# A minibinder against a Lentisphaerota transcriptional repressor

The target was a transcriptional repressor from a Lentisphaerota bacterium. Its site comprised an exposed β-strand edge, a neighbouring helix and the surrounding loops.

Target sequence: MLYSIKFKIKNTKESEMEKQRQENFTRICREFKWKCTPQRLAVYECVCDNRCHPDVDSVWATVKKQLPTVTRESVYRILNEFAGHDLIWRLDHVNSARYDSNPVPHGHFICENCGMIADFALNEDVSVFAGKIPGDVRHMEIRFTGLCNQCSQAENIPLN

Starting binder: SLVLRIFVHLEPERAEIRVEVRDGGRVLTSEMTEPQPYTREALREIVMIGLDELARLSYEILQ

This is the structural model for those sequences.
């Protein structure tokens, strides 16, 4: 009788993406002369490709599963370090900061009542006009704020 | 290297557009336009106003 050890074998695509993220982060640490600490890597992996725009508390909850002694303050500091080096973007519009790691040019809509965040792609016309901007442009952010359809209707205000 | 931002606050019939040019973490300039009428079908035009302002401000900075 062999007691099989249960393995969660990641599919090949997920494993390749995870390896690529770790290699990218090692290169980033070398470029910025950071120590590639377990805490920094764990935060990076948590926010990389995360399209939910996490806040500090959700990142901290995830990182604690791997690093039980990590503090919220350390996670906050690392997130803001990443934002200060343009690895991710800090969105400061609602109750707490949210973080965006999507490197593709895109825009955000943020509901000022419930805080939902939706991504939208920039179309070709916007990209062509952005090419008219002089200088070395590293990043462009377009952000809309307002009331989403649910919050507009839930407030029972006669708005469009 | 520059970081360019367009902020659009949508009210029922008007949009407020603010633009920002940054270098690293430092805001070099920021400007808000007069409120603009808009339709949901024409939100692209609101973005184009912001882009035109960013181009002008970026040119002024690089002069």
């Amino acid at each position: 009788m062999l007691y099989s050890i249960k393995f969660k074998i990641k599919n090949t695509k997920e494993s390749e993406m995870e390896k690529q993220r770790q290699e990218n982060f090692t290169r980033i640490c070398r470029e910025f002369k950071w120590k590639c600490t377990p805490q920094r890597l764990a935060v990076y992996e948590c926010v990389c490709d995360n399209r939910c725009h996490p806040d500090v508390d959700s990142v901290w909850a995830t990182v604690k599963k791997q690093l039980p002694t990590v503090t919220r303050e350390s996670v906050y500091r690392i997130l803001n370090e990443f934002a200060g080096h343009d690895l991710i973007w800090r969105l400061d519009h609602v109750n707490s900061a949210r973080y965006d790691s999507n490197p593709v040019p895109h825009g955000h809509f943020i509901c000022e009542n419930c805080g939902m965040i939706a991504d939208f792609a920039l179309n070709e016309d916007v990209s062509v006009f952005a090419g008219k901007i002089p200088g070395d442009v590293r990043h462009m952010e377009i952000r809309f704020t307002g009331l989403c359809n649910q919050c507009s209707q839930a407030e029972n205000i006669p708005l469009n | 290297s520059l970081v360019l931002r367009i902020f659009v606050h949508l009210e029922p019939e008007r949009a407020e557009i603010r633009v920002e040019v940054r270098d690293g973490g430092r805001v070099l300039t920021s400007e808000m336009t007069e409120p603009q009428p808009y339709t949901r079908e024409a939100l692209r035009e609101i973005v184009m106003i912001g882009l035109d302002e960013l181009a002008r401000l970026s040119y002024e900075i690089l002069q």

All structures and binding effects described here were inferred by computation, not observed. Residues numbered up to 63 belong to the binder, and all higher numbers to the target.

Initially, the binder's first strand paired with target residues D136 to T145, while its helix lay against V126, F129 and P134. Each new design was made from, and compared with, the best so far, called the working design. Changes were carried forward only where stated.

## The paired strand and the adjacent helix

Design 1 carried V8→E + G24→W. Strand residue V8 had touched F144 and made backbone hydrogen bonds with R143 and T145; loop residue G24 had grazed R138. There was reason to expect much weaker binding. No reliable pose emerged, possibly because a charge was poorly tolerated beside F144, although the tryptophan may have contributed.

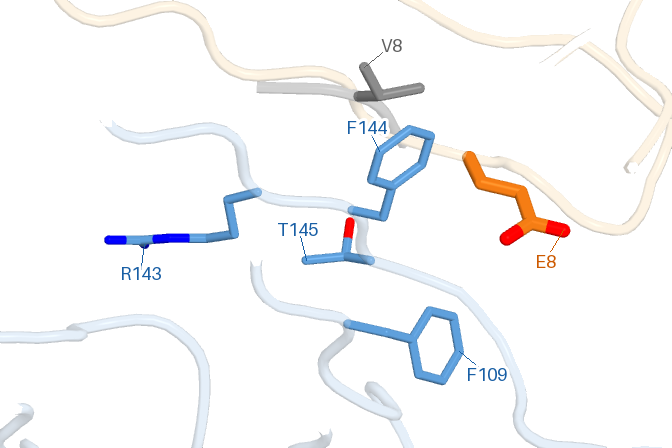
V8→E overlaid on the earlier pose near F109, R143, F144 and T145, with the old side chain gray, the new one orange and target residues blue. Dashes in these pictures mark polar contacts in a single prediction; only those that persist from model to model count as bonds in the text.

Design 2 combined L2→V + L4→M + P12→S. The L2 backbone had bonded to D136 and R138, L4 had nestled against I133, V137 and M140, and P12 had lacked stable contact. With these changes, recognition was predicted to deteriorate sharply. The binder could not be placed with confidence; flexible methionine perhaps filled the L4 pocket less well.

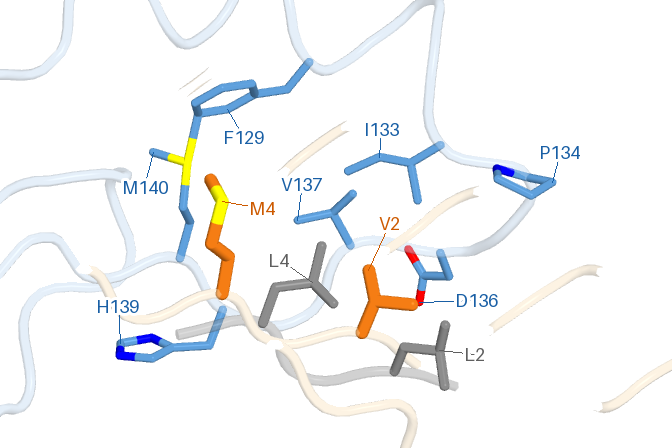
L4→M + L2→V near F129, I133, D136, V137 and M140.

Design 3 introduced L10→F + Q36→F + L51→A. Strand residue L10 had touched F144, helix residue L51 had met V126, F129 and M140, and Q36 had no steady partner. The changes left the modelled hold looser. F10 preserved the leucine's contacts and F36 gained none, but A51 reached only F129, suggesting an underfilled hydrophobic patch.

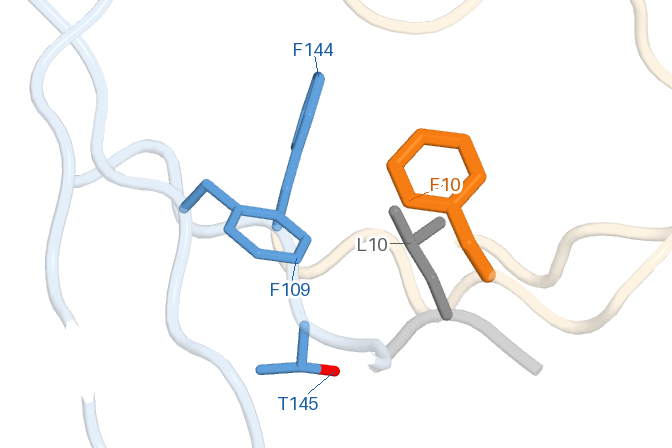
L10→F beside F109, F144 and T145.

Design 4 carried L2→E + L43→D + M48→Y. L2 had paired with D136 and R138; on the helix, L43 had brushed F144 and M48 had covered D125, V126 and F129. Far weaker binding was to be expected. The pose shifted, E2 bonded only to R138, and neither D43 nor Y48 held steady contact. A charge and a rigid ring probably suited this largely nonpolar face poorly.

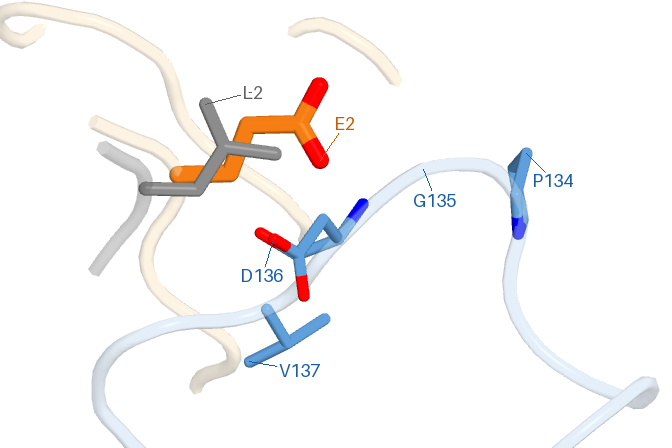
L2→E beside P134, G135, D136 and V137.

Design 5 made the helix changes L51→H + A55→R. L51 had bridged V126, F129 and M140, while A55 had just reached I133 and P134. Once both were made, predicted recognition deteriorated greatly. H51 retained only F129, R55 found no partner, and L4 lost I133 and V137. Polar side chains seemed ill matched to this hydrophobic surface.

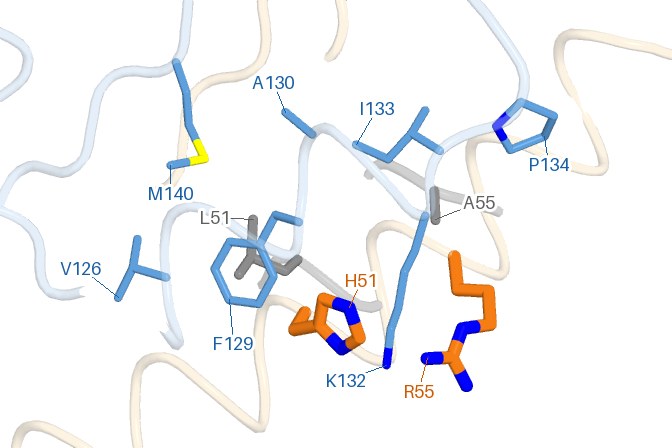
L51→H + A55→R near V126, F129, I133, P134 and M140.

Design 6 paired L10→F + A55→G, replacing residues that had rested on F144 and skimmed I133 and P134, respectively. This left the computed hold looser. Those contacts persisted, but the binder moved, parting L4 from V137 and V47 from I142. Either the larger ring or glycine's tendency to destabilize helices could have been responsible.

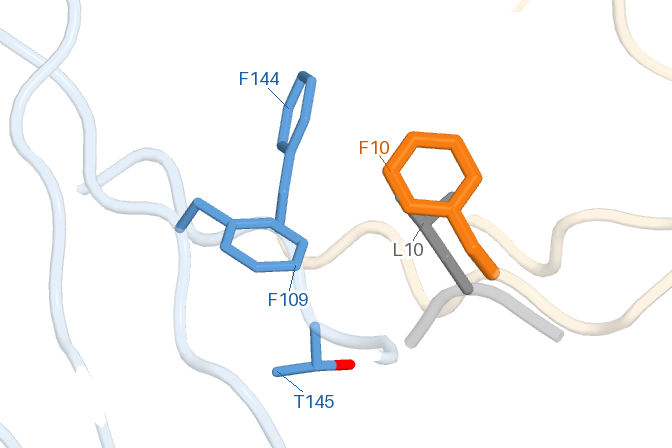
L10→F with F109, F144 and T145.

## Around F144 and the target's C-terminal loop

Design 7 carried L10→V + L43→A. L10 had leaned on F144 and paired with T145, whereas L43 had scarcely reached F144. There was reason to expect stronger binding, and this became the working design. V10 kept its contacts and added N156, A43 settled against F144 and P158, and the binder's Y38 now touched F144 and N156, hydrogen bonding to the latter's backbone. The smaller side chains plausibly made room for the target's C-terminal loop, though neither was tested alone.

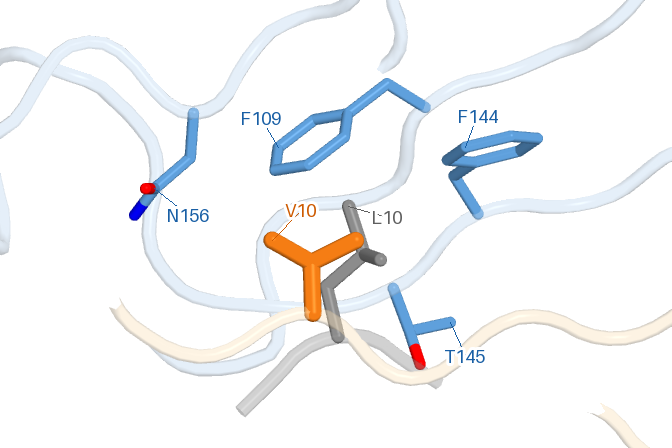
L10→V beside F109, F144, T145 and N156.

Design 8 introduced T33→I + T39→S + R40→H. Neither threonine had engaged the target, but helix residue R40 had formed a salt bridge with E155 and contacted I157, P158 and L159. Recognition was predicted to continue essentially unaltered. H40 merely grazed I157, implying that the arginine's extensive contacts added little net benefit.

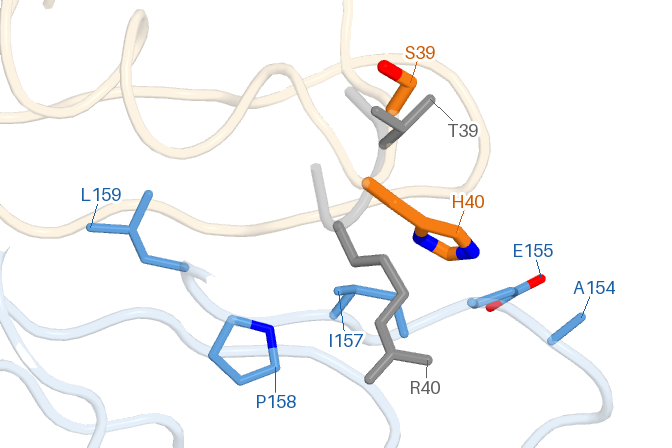
R40→H + T39→S near E155, I157, P158 and L159.

Design 9 combined Y38→R + A43→L + M48→Q. Loop residue Y38 had touched F144 and N156, A43 had met F144 and P158, and M48 had covered V126 and F129. Together they left the predicted hold looser. R38 gained a salt bridge to E155, but positions 10, 38 and 43 lost F144, and Q48 only brushed E124. The ion pair apparently could not replace the nonpolar packing.

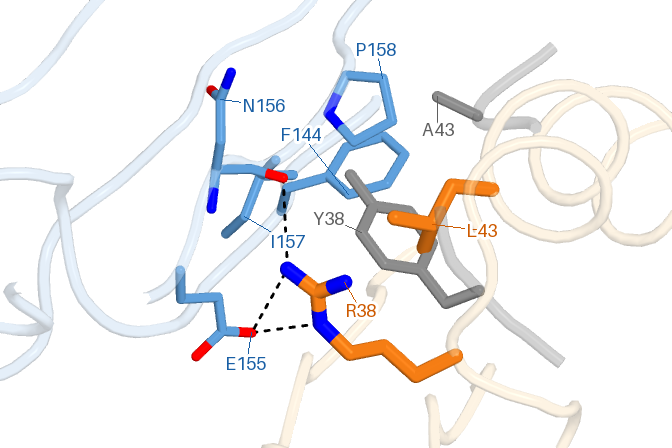
Y38→R + A43→L near F144, E155, N156 and P158.

## The two ends of the interface

Design 10 carried L2→E + A55→D. L2 had paired with D136 and R138, and A55 had lightly touched I133 and P134. There were grounds to expect much weaker binding. E2 lost the D136 bond and, at the opposite end, V10 and Y38 lost N156. D55 stayed near I133 and P134, where its charge may have been costly, but the local contacts did not explain the distant losses.

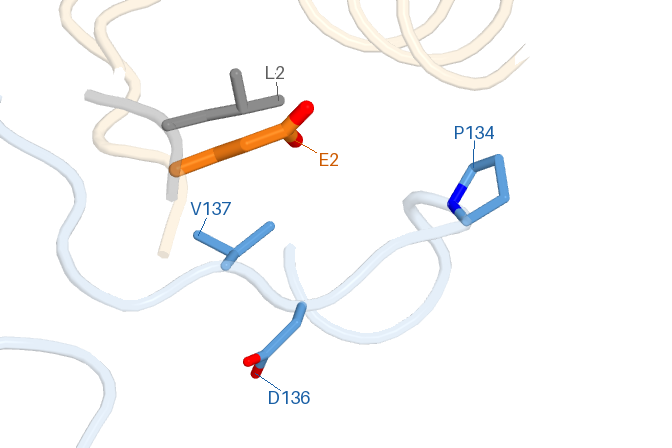
L2→E near P134, D136 and V137.

Design 11 introduced V10→F + Y38→R + L51→A. V10 and Y38 had shared F144 and N156, while L51 had spanned V126, F129, A130 and M140. With all three made, modelled recognition deteriorated severely. F10 lost N156, R38 had no stable partner, and A51 kept only F129. Packing probably suffered in both regions at once.

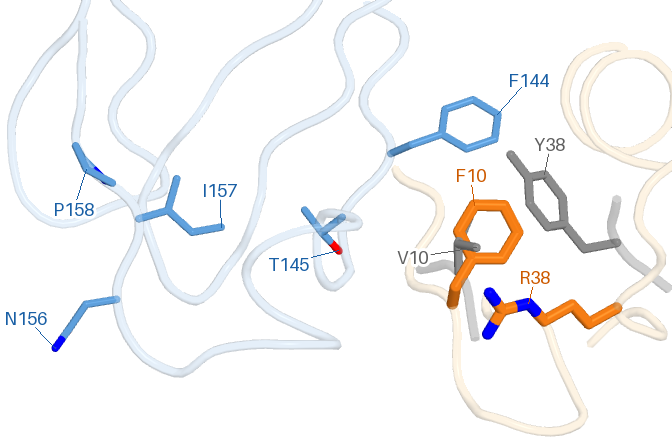
V10→F + Y38→R near F144, T145, N156 and P158.

Design 12 paired E31→Y + Y38→R. E31, on the third strand, had made no lasting contact, and Y38 had lain against F144 and N156. The pair left the computed hold looser. Y31 remained free, R38 formed a salt bridge with E155, and the pose shifted, drawing V10 off F144 and N156. Loss of the ring at position 38 was the likelier cause.

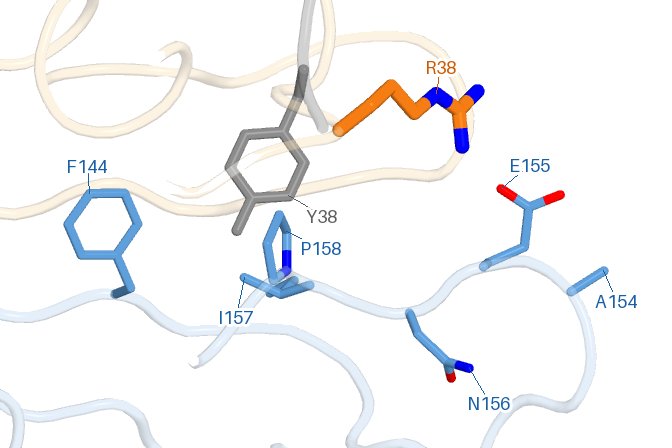
Y38→R beside F144, E155, N156 and P158.

Design 13 carried V10→F + A43→L + L51→A. V10 and A43 had contacted F144 and the C-terminal loop, and L51 the patch around F129. Much weaker binding was to be expected. F10 lost N156, L43 lost P158, A51 touched only F129, and Y38 left F144. Bulk had seemingly been added where space was tight and removed where it was needed.

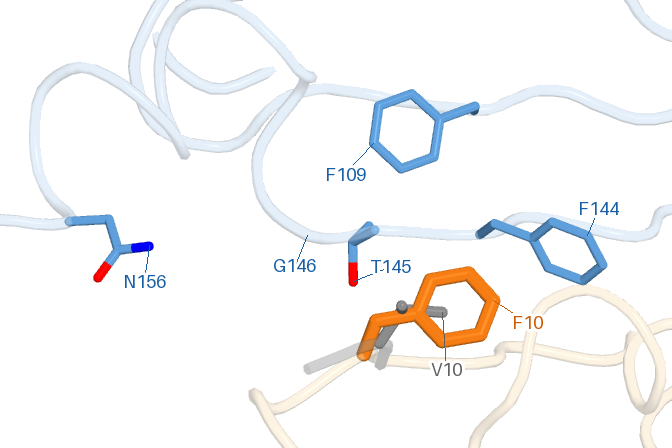
V10→F near F109, F144, T145 and N156.

## The rim of the interface

Design 14 combined R5→V + R40→T + D52→N. R5 and R40 had formed salt bridges with E141 and E155, respectively, and helix residue D52 had grazed F129. With these changes, predicted recognition continued about as before. V5 lay against E141 and N52 against F129, while T40 disengaged and Y38 lost its F144 contact and N156 bond. Gains may have offset losses, but the contacts gave no clear explanation.

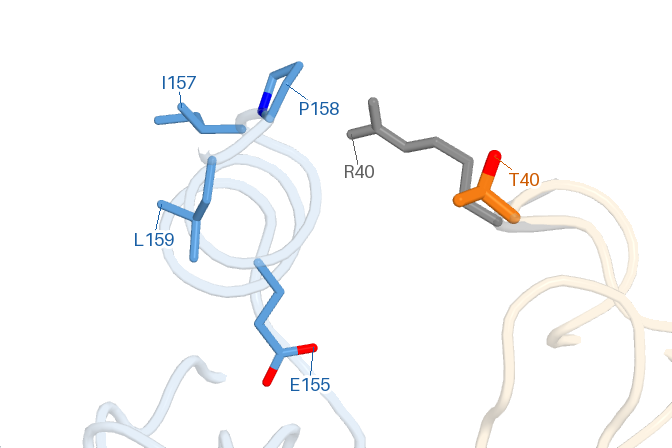
R40→T near E155, I157, P158 and L159.

Design 15 made the loop changes P12→L + Y38→V. P12 had just reached N156, and Y38 had engaged both F144 and N156. They left the modelled hold far looser. Neither new residue made steady contact, and V10 lost F144 and N156. Valine lacked tyrosine's reach and hydroxyl, which may have mattered, as may the loss of proline's rigidity.

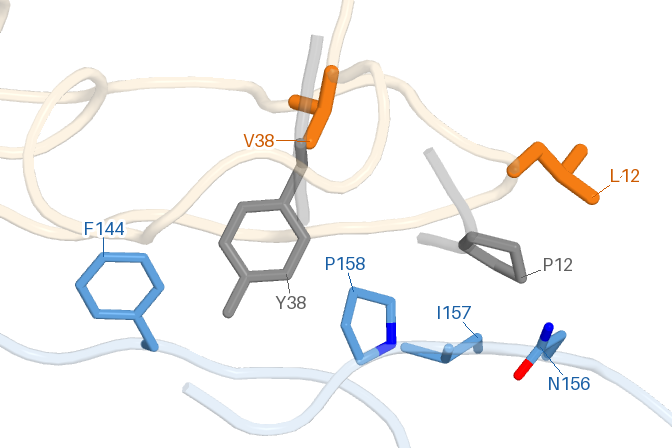
Y38→V + P12→L near F144, N156, I157 and P158.

Design 16 introduced S1→H + R40→K + R44→L. S1 had touched D136, R40 the C-terminal loop, and R44 both N123 and, through a salt bridge, D125. There was reason to expect neither stronger nor weaker binding. H1 bonded to D136 and touched R138, K40 preserved the E155 salt bridge, and L44 met F120, L122 and N123. New packing possibly balanced the lost ion pair.

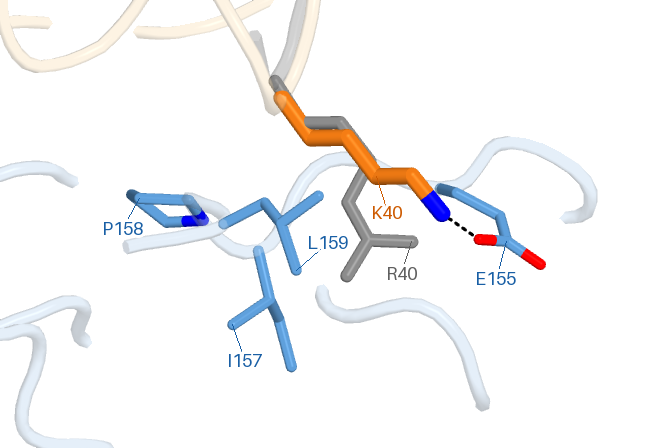
R40→K beside E155, I157, P158 and L159.

Design 17 carried L2→E + R5→Y + T33→I. L2 had paired with D136 and R138, R5 had formed a salt bridge with E141, and T33 had no steady partner. With these changes, recognition was predicted to improve, and this became the working design. E2 kept both backbone bonds, Y5 rested on E141, I33 stayed free, and V3 regained a starting contact with W89. Tyrosine's preference for β-strands may have steadied the pairing, but no single change could be credited.

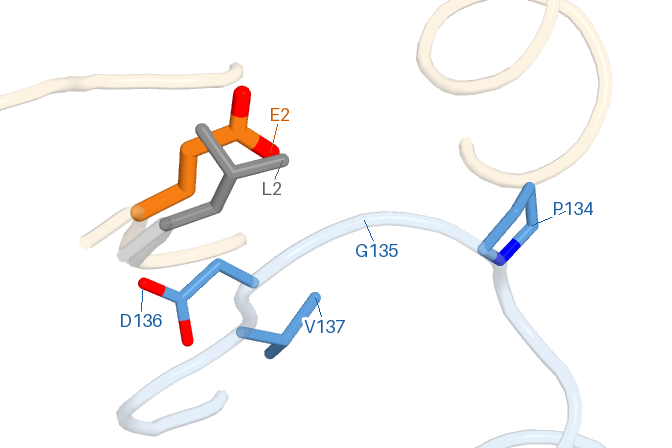
L2→E with P134, G135, D136 and V137.

## The whole interface

Design 17 was the best overall and was predicted to bind far better than the starting binder. It contained L2→E + R5→Y + L10→V + T33→I + L43→A.

Final binder: SEVLYIFVHVEPERAEIRVEVRDGGRVLTSEMIEPQPYTREAAREIVMIGLDELARLSYEILQ

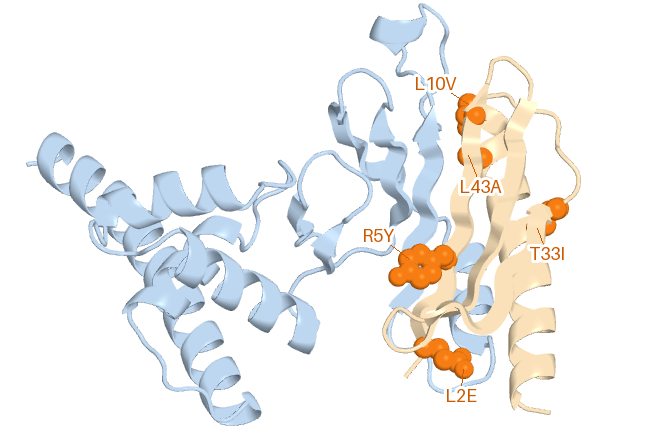
The final complex, with the target pale blue, the binder pale orange and side chains that differ from the start as orange spheres.

The predictions favored a binder strand paired along D136 to T145, with nonpolar L4, I6 and V8 facing M140, I142 and F144. Around F144, they favored small residues at positions 10 and 43 together with tyrosine at 38, an arrangement that also engaged N156 and P158. On the helix, they favored hydrophobic M48 and L51 against V126 and F129, and alanine at 55. Position 2 acted through its backbone and could accept glutamate, while the salt bridges from positions 5, 40 and 44 appeared dispensable.

The predictions disfavored designs with a charge at 8, 43 or 55, phenylalanine at 10, arginine or valine at 38, tyrosine or glutamine at 48, alanine or histidine at 51, or glycine at 55. Because every change came with others, these preferences remained inferences from combinations.